The target was CsgC, a curli assembly protein from Mesorhizobium, though the sequence used may be only one domain of it. The site lay mainly on beta strands and adjoining loops, which offered exposed backbone and a mix of nonpolar, polar and charged side chains. The binder was a 120-residue nanobody. Every complex described here was modelled, and every binding outcome was a prediction, not a measurement.

Target sequence: MSIKPHFFAALAPVLLSTASEASMSDQVISGEILDNRITACGVSIDDGQMATLRPFIETSANISGIFRVSVTKRSVSGTSMMNQDNAFSAGSLGNVRLVVDRPSKLSIQMIVNDADGRALCRLAAEIDLKPAEVRT

Starting nanobody: QVKLQQSGGGLVQPGGSLRLSCAASESVSGIISMGWYRQAPGNQRELVATITGDGRTNYADSVKGRFTISRDNAKNTVYLQMNNLEPGDTAVYYCNLLQRLTSDIALLYWGQGTQVTVSS

Folding the sequences together gives this model.
């Protein structure tokens, strides 16, 4: 088990989420739309104890391709980096989510290309993930 | 991209049994946990069973003694054996997989869902 204890303890609420509409109430980091078949794109970040990041595109077209996500995460526990190249189909980037703890600072890059190599969406953002708020 | 493909649901009479399967499309290193969750219409998704990367299991009280989670690492598959099914077990069942990428970044994958209906 190479998971930091505080990170492991915070994962349970994420697994119980029923937030099918979370993208409407979540923080959305908008990407740059590079193709007129795309009506929106970016990364949605939920408002939970852990930050759950969902890359997305919105389109009515049946598009397939590859998307790449790169994340650099800085926190009190140090710096972590990841890269993911993923295939997608049917105009959906799929059912995978990135899970990171709060507080942290993220540098996120994403590029979404269709099967012909045409760029659909690009994102480069710096995100300051604050501690989860105590509700009042 | 790892995909979770679910199978094994269906219609069963009360007292019957079903086995759900959830296969990862490729071998996954760094598994923190795999699990089964269910959601009936109008309800929140609830935990059914989990199994950690080192094989420790946990069950919801409502299914203890009737359901068993297990893994076949060679097949990248997690199972849920459901015995003595009751109408209250009717739900869409989802598997998930939580994978460690770094010491503090994880990926969470969800399966597509499998309907289980206990007729009565």
């Amino acid at each position: 088990m190479s998971i930091k204890p505080h990170f492991f303890a915070a994962l349970a609420p994420v697994l119980l989420s029923t937030a099918s509409e979370a993208s409407m109430s979540d923080q959305v980091i908008s990407g740059e739309i590079l193709d007129n078949r795309i009506t929106a794109c970016g990364v949605s970040i939920d408002d939970g104890q852990m930050a759950t990041l969902r890359p997305f595109i919105e389109t009515s077209a049946n598009i397939s391709g590859i998307f790449r996500v790169s994340v650099t995460k800085r926190s009190v526990s140090g710096t972590s980096m990841m890269n993911q190249d993923n295939a997608f189909s049917a105009g959906s980037l799929g059912n995978v989510r990135l899970v990171v703890d709060r507080p942290s600072k993220l540098s996120i890059q994403m590029i979404v290309n269709d099967a012909d190599g045409r760029a659909l969406c690009r994102l480069a953002a710096e995100i300051d993930l604050k501690p989860a708020e105590v509700r009042t | 991209q790892v995909k979770l493909q679910q199978s094994g649901g269906g219609l069963v009479q009360p007292g019957g049994s079903l086995r759900l399967s959830c296969a990862a499309s490729e071998s996954v290193s760094g598994i923190i946990s795999m699990g089964w969750y269910r959601q009936a219409p109008g309800n929140q998704r609830e935990l059914v069973a989990t199994i950690t990367g080192d094989g420790r299991t946990n069950y919801a009280d409502s299914v203890k003694g009737r359901f068993t989670i297990s893994r076949d690492n060679a097949k990248n598959t997690v199972y849920l054996q459901m015995n003595n099914l009751e109408p209250g077990d009717t739900a869409v069942y989802y598997c998930n997989l939580l994978q460690r990428l770094t010491s503090d970044i994880a990926l969470l994958y969800w399966g597509q869902g499998t309907q289980v209906t206990v007729s009565s």

Residues are numbered sequentially along each chain, not by an antibody scheme. At the start, the nanobody bound chiefly through CDR3, where A106 and L108 made backbone hydrogen bonds to target V99 and R97, as paired beta strands do. Each trial edited the best design so far, called the parent.

## Trial 1

The edits were I32→V in CDR1 and L107→Q in CDR3. I32 had rested against target F8, and L107 against target Q84, V96 and L98. Predicted affinity fell, and the variant had no reliable pose. Both edits reduced nonpolar surface, which may have loosened this parent's packing.

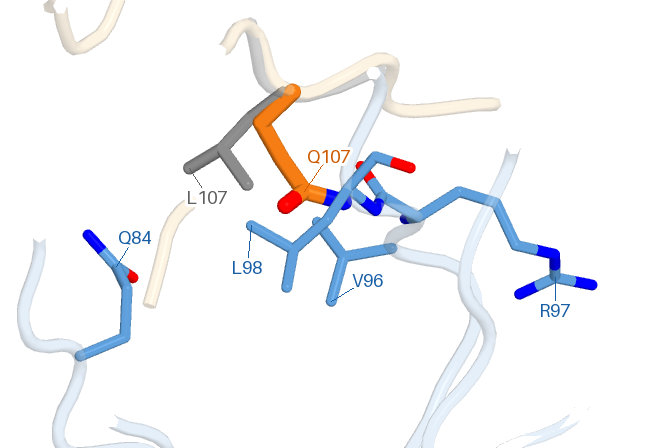
L107→Q overlaid on the parent's pose near target Q84, V96 and L98, with the old side chain gray, the new one orange and target residues blue. Each close-up shows one of several predicted models, with close polar atoms joined by dashes; the discussion ignores those that don't recur across predictions.

## Trial 2

D104→R was paired with L108→N. D104 had formed salt bridges with target K4 and K73, hydrogen-bonded to S80 and touched F7, though it lay near the like-charged target D101. L108 had leaned on target V99. Predicted affinity fell steeply, leaving no dependable pose. Arginine would face two positive lysines, and asparagine would cover the valine poorly.

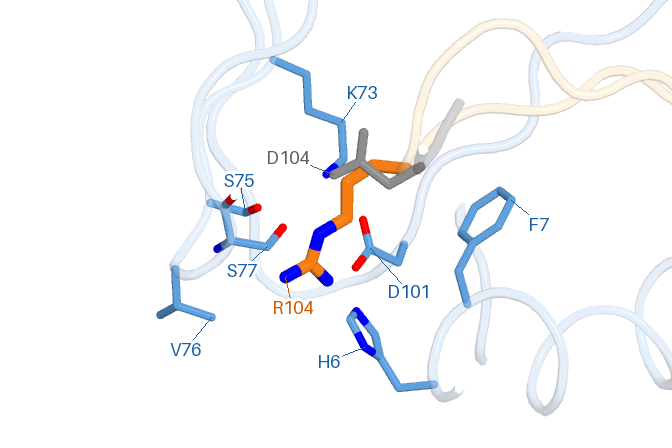
D104→R on the parent's pose, near target F7, K73 and D101.

## Trial 3

This trial combined I31→V, Q99→R and L107→E. Of the old residues, only L107 had steady contacts, with target Q84, V96 and L98. A large fall in predicted affinity followed, and the binder's placement became uncertain. Putting a charge against two nonpolar side chains was a plausible cost, though it was not isolated.

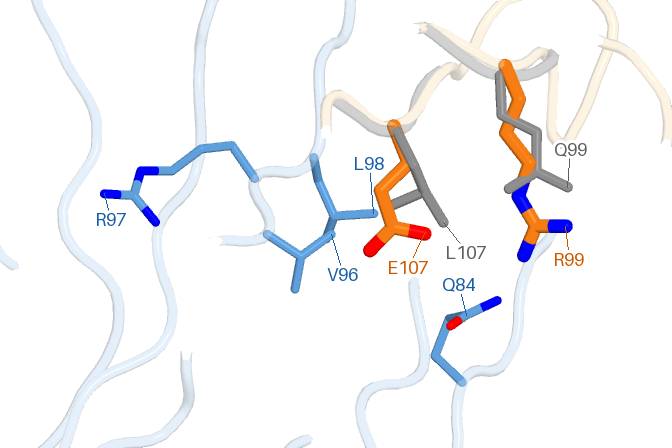
L107→E and Q99→R on the parent's pose, with target Q84, V96 and L98.

## Trial 4

I105→V came with A106→N. I105 had nestled among target K73, S80, M82 and V100, while A106 paired with the target backbone at V99. Predicted affinity fell sharply, without a credible pose. Valine is one carbon shorter than isoleucine and may have left a gap in that pocket.

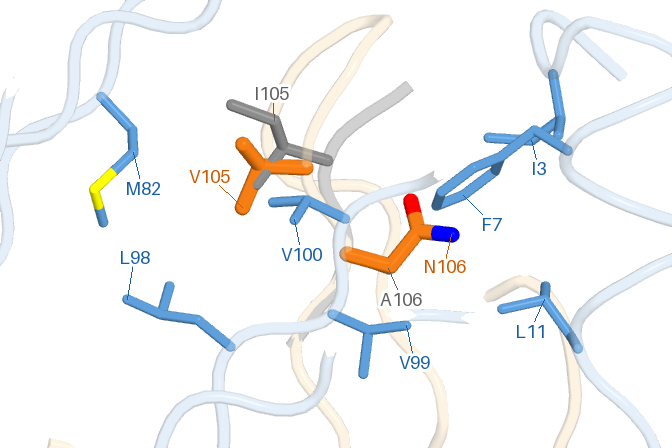
I105→V and A106→N on the parent's pose, near target M82, V99 and V100.

## Trial 5

The edits were D104→Y and Y109→V. The aspartate had engaged target K4, K73 and S80, and the tyrosine had lain on target V96. The variant fell far below the parent in predicted affinity and found no settled pose. A neutral ring could not replace the salt bridges, and valine probably offered the target less cover than tyrosine.

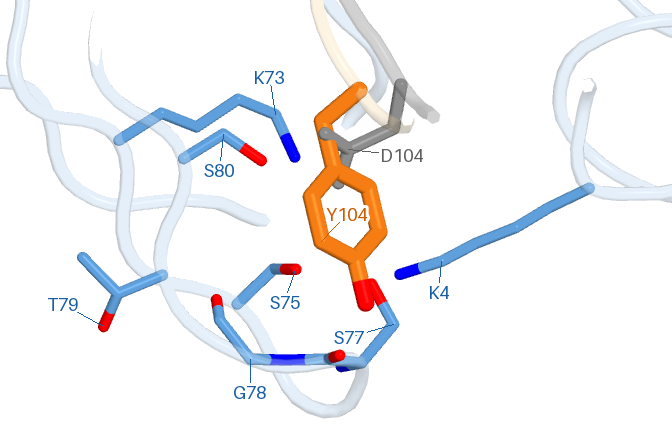
D104→Y on the parent's pose, near target K4, K73 and S80.

## Trial 6

Here I105→V joined L108→S. I105 had sat between target K73, S80, M82 and V100, and L108 had touched target V99 while bonding to the R97 backbone. Predicted affinity fell a long way, with no trustworthy pose. Both replacements were smaller, so the paired strand may have lost packing on both faces.

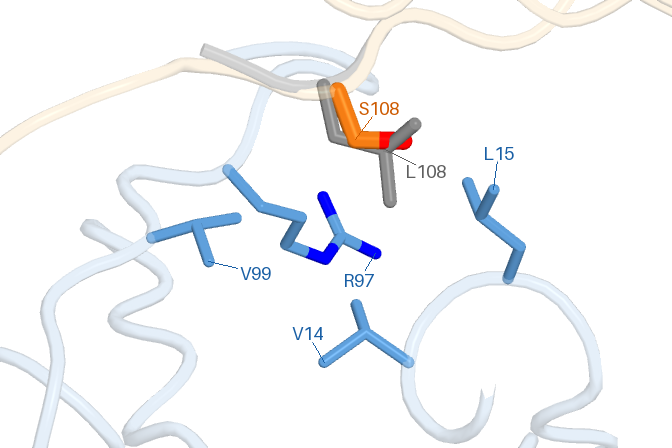
L108→S on the parent's pose, beside target R97 and V99.

## Trial 7

R56→I in CDR2 accompanied S103→N and D104→N. R56 had no steady contact, S103 only grazed target K4, F7 and S80, and D104 held the salt bridges. The fall in predicted affinity was large, and no clear pose emerged. Asparagine has nearly the shape of aspartate, which suggested that the charge at 104 mattered, although the other edits could have contributed.

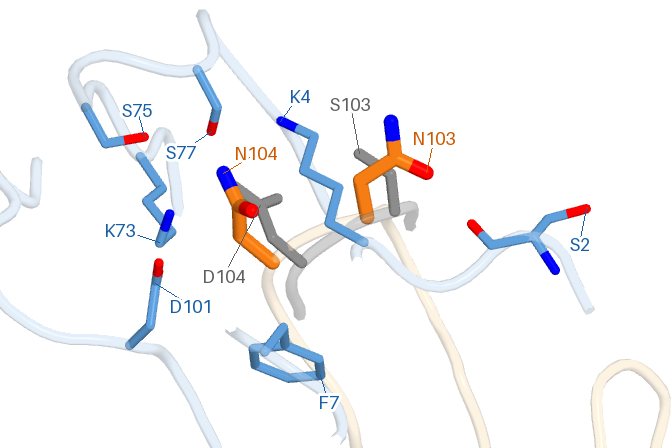
D104→N and S103→N on the parent's pose, near target K4, F7 and K73.

## Trial 8

D54→G in CDR2 was combined with L107→Q. D54 had no lasting contact, whereas L107 met target Q84, V96 and L98. Predicted affinity fell heavily, and the pose was unresolved. This parent may have relied on leucine's nonpolar contacts, though glycine could also have loosened CDR2.

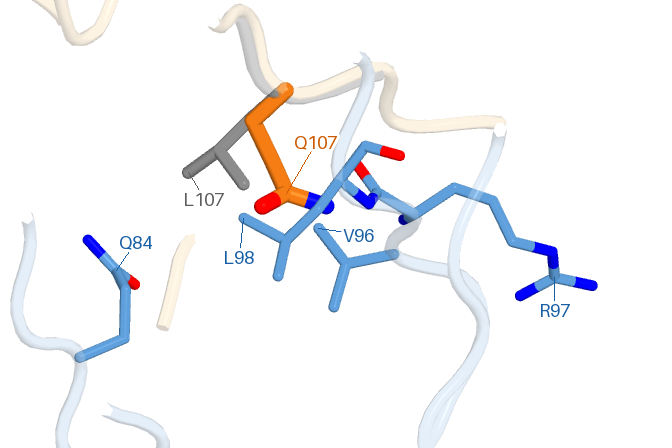
L107→Q on the parent's pose, beside target Q84, V96 and L98.

## Trial 9

The edits were S103→F and A106→K. S103 had only brushed target K4, F7 and S80, and A106 had bonded to the target V99 backbone. Predicted affinity rose, and this variant became the parent.

F103 lay across target S77, G78, T79 and S80, while K106 kept the backbone bond. The pose shifted, I32 left target F8, and D104 now had only target K73 as a salt-bridge partner. A flat ring can lie close to a run of small residues, so the phenylalanine was the likelier source of the gain, though neither edit was tried alone.

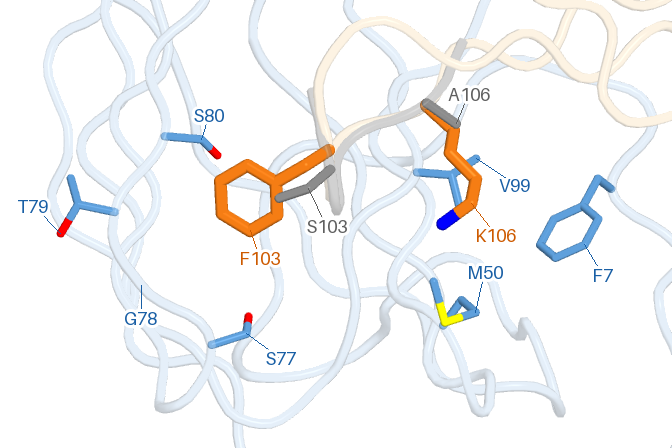
S103→F and A106→K, with target S77, G78, T79, S80 and V99.

## Trial 10

F103→S, D104→Y and K106→F were made together. F103 had covered target S77 to S80, D104 had bound target K73 and S80, and K106 had paired with target V99. Predicted affinity fell drastically, and no pose could be trusted. Giving up both the ring's packing and the salt bridge probably left this end of the loop unanchored.

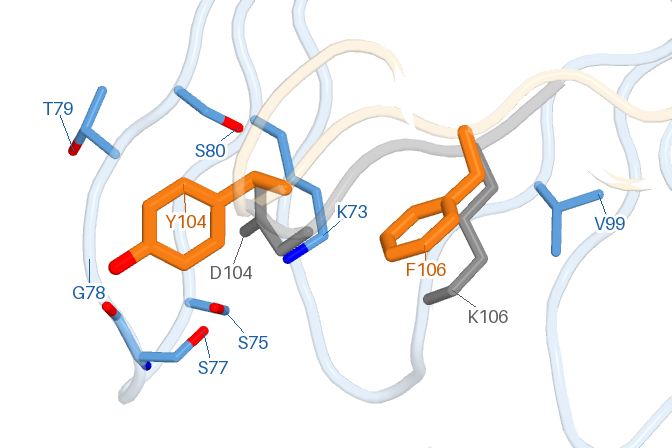
D104→Y and K106→F on the parent's pose, near target K73, S80 and V99.

## Trial 11

L101→Q was paired with D104→W. L101 had rested on target M82 and Q84, and D104 had engaged target K73 and S80. The result was a steep fall in predicted affinity, with no firm pose. Tryptophan put a bulky, uncharged ring where a small acid had fitted, and glutamine may have suited the methionine less well.

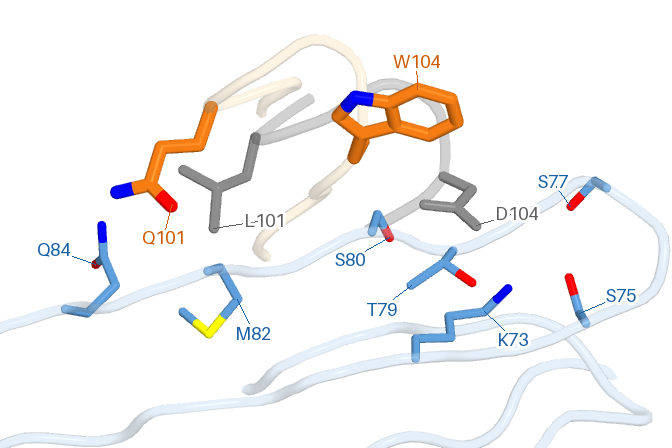
D104→W and L101→Q on the parent's pose, near target K73, S80, M82 and Q84.

## Trial 12

The edits were I105→V and K106→P. I105 had touched target K73, M82 and V100, and K106 had bonded to the target V99 backbone. Predicted affinity fell greatly, leaving the pose undefined. Proline lacks a backbone NH and restricts the chain, so it probably disrupted strand pairing, on top of any gap left by valine.

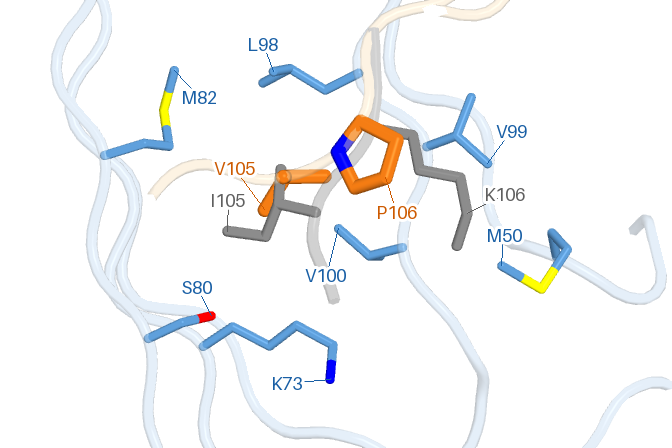
I105→V and K106→P on the parent's pose, near target M82, V99 and V100.

## Trial 13

T102→A came with Y109→D. T102 had lightly touched target S80 and M81, and Y109 had lain against target V96. Predicted affinity ended far lower, without a convincing pose. Trading a ring for a charge beside a valine was the more obvious cost, but losing the threonine could also have mattered.

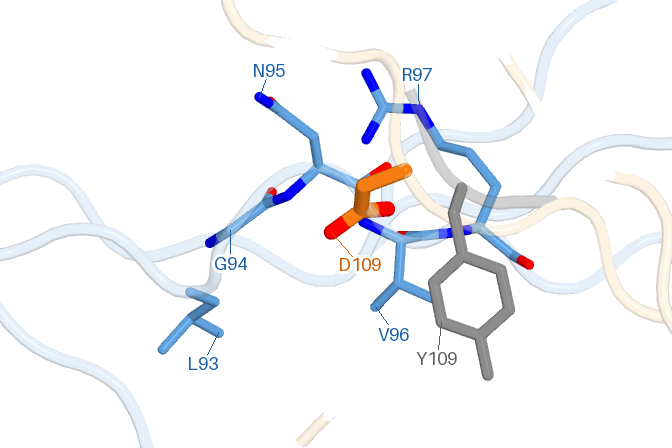
Y109→D on the parent's pose, near target N95, V96 and R97.

## Trial 14

This trial made D104→E and I105→V. D104 had bound target K73 and S80, and I105 had fitted against target K73, M82 and V100. Predicted affinity fell sharply, and the binder had no assured placement. Retaining the charge was not enough here: glutamate may have overreached, valine may have fallen short, or both.

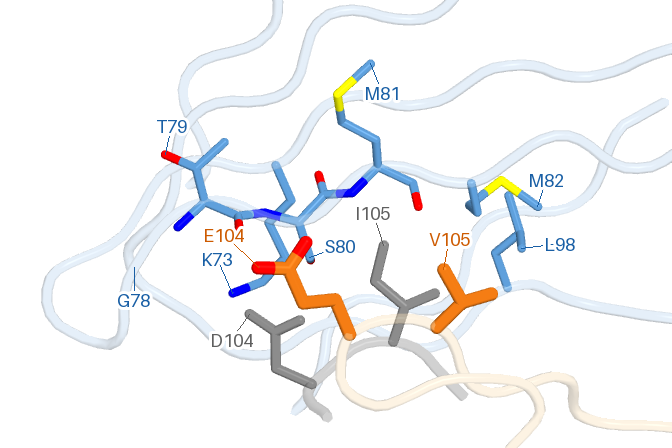
D104→E and I105→V on the parent's pose, near target K73, S80 and M82.

## Trial 15

The edits were Q99→R and K106→R. Binder Q99 had no steady contact, and K106 had paired with target V99 through its backbone. Predicted affinity rose, and both edits were carried forward.

R106 kept the backbone bond, and R99 made no lasting contact. Elsewhere, L107 lost its contact with target V96, and W110 its packing against target R97. These contacts did not explain the gain.

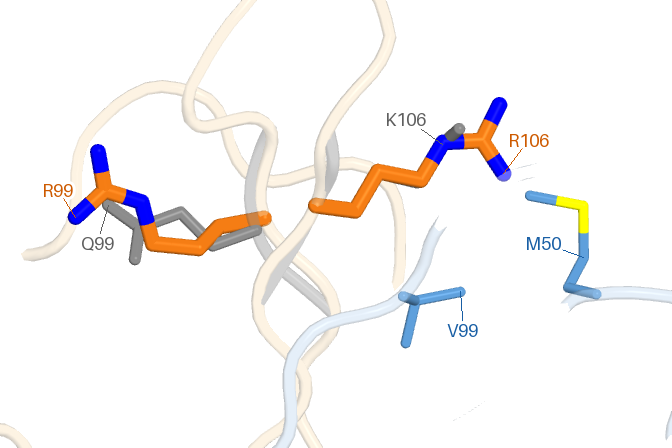
K106→R and Q99→R, with target M50 and V99.

## Trial 16

F103→Y, L107→I and L108→P were combined. F103 had covered target S77 to S80, L107 had touched target L98, and L108 had bonded to the target R97 backbone and leaned on V99. A large fall in predicted affinity followed, with no reliable pose. Proline in the paired strand was the likeliest cause, so the trial said little about the two milder edits.

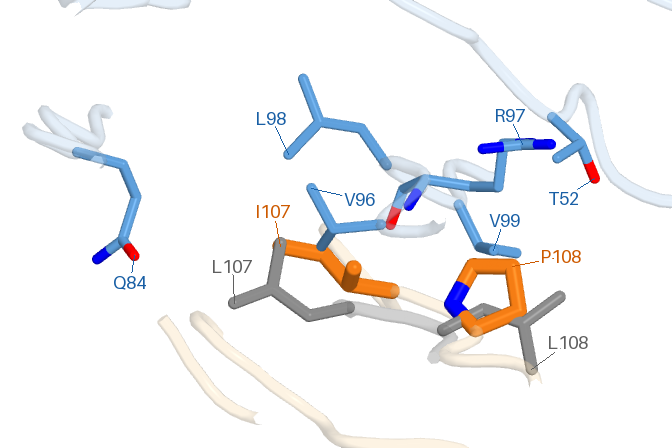
L108→P and L107→I on the parent's pose, near target R97, L98 and V99.

## Trial 17

N58→T in CDR2 accompanied R106→K and L107→Q. N58 had no steady contact, R106 had paired with target V99, and L107 had touched target L98. Predicted affinity rose, and the variant replaced the parent.

Q107 hydrogen-bonded to target Q84 while still touching L98, K106 kept the backbone bond, and T58 made no steady contact. The pose shifted: T102 gained a hydrogen bond to target S80, L101 left target M82 and Q84, and L108 stopped packing on target V99. Glutamine at 107 had accompanied falls in trials 1 and 8. By now the leucine had fewer contacts to lose, so the new bond may have outweighed the cost, although the accompanying edits also differed.

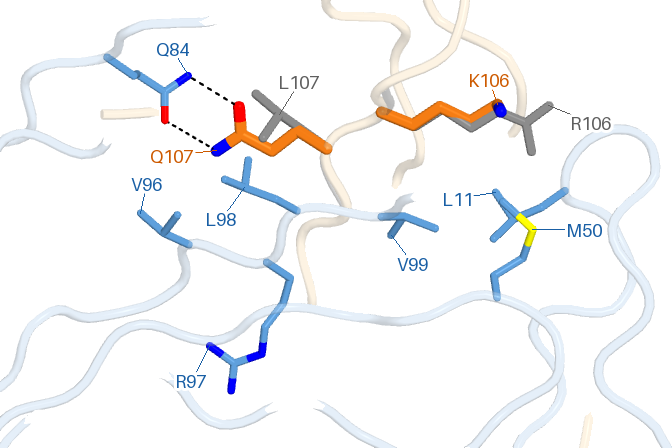
L107→Q and R106→K near target Q84, L98 and V99, with the old binder laid onto the new pose.

## What the target wants

The best design came from trial 17 and carried N58→T, Q99→R, S103→F, A106→K and L107→Q. Its predicted affinity was far above that of the start, and its interface was modelled with confidence.

Final nanobody: QVKLQQSGGGLVQPGGSLRLSCAASESVSGIISMGWYRQAPGNQRELVATITGDGRTTYADSVKGRFTISRDNAKNTVYLQMNNLEPGDTAVYYCNLLRRLTFDIKQLYWGQGTQVTVSS

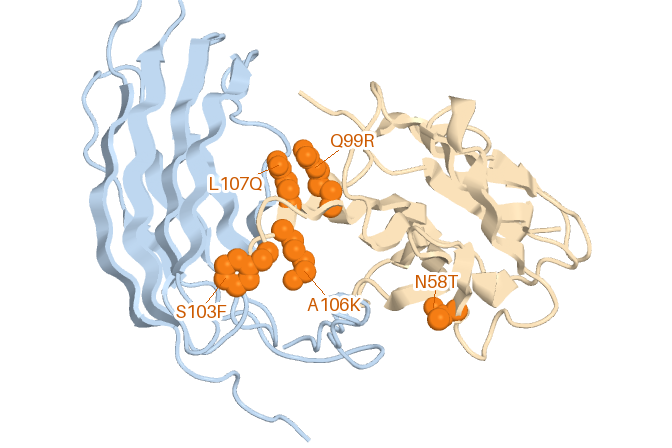
The whole final complex, with the target pale blue, the binder pale orange and side chains that differ from the start as orange spheres.

The predictions favored an interface carried by binder positions 102 to 108, with W110 adding a hydrogen bond to target N95. Positions 106 and 108 paired with the target backbone at V99 and R97. Lysine and arginine were both accommodated at 106, while leucine was the only residue at 108 in any favored design.

Beside this strand, the predictions favored a flat aromatic ring at 103 over target S77 to S80, a short acid at 104 for target K73 and S80, and isoleucine at 105 against target M82 and V100. In the final pose, threonine at 102 and glutamine at 107 supplied hydrogen bonds to target S80 and Q84, though that glutamine was favored only in the later setting.

Predicted affinity fell in every variant that replaced D104, shortened I105, replaced L108 or Y109, or put proline in the paired strand. These are the changes to avoid, with the caution that none was tried alone.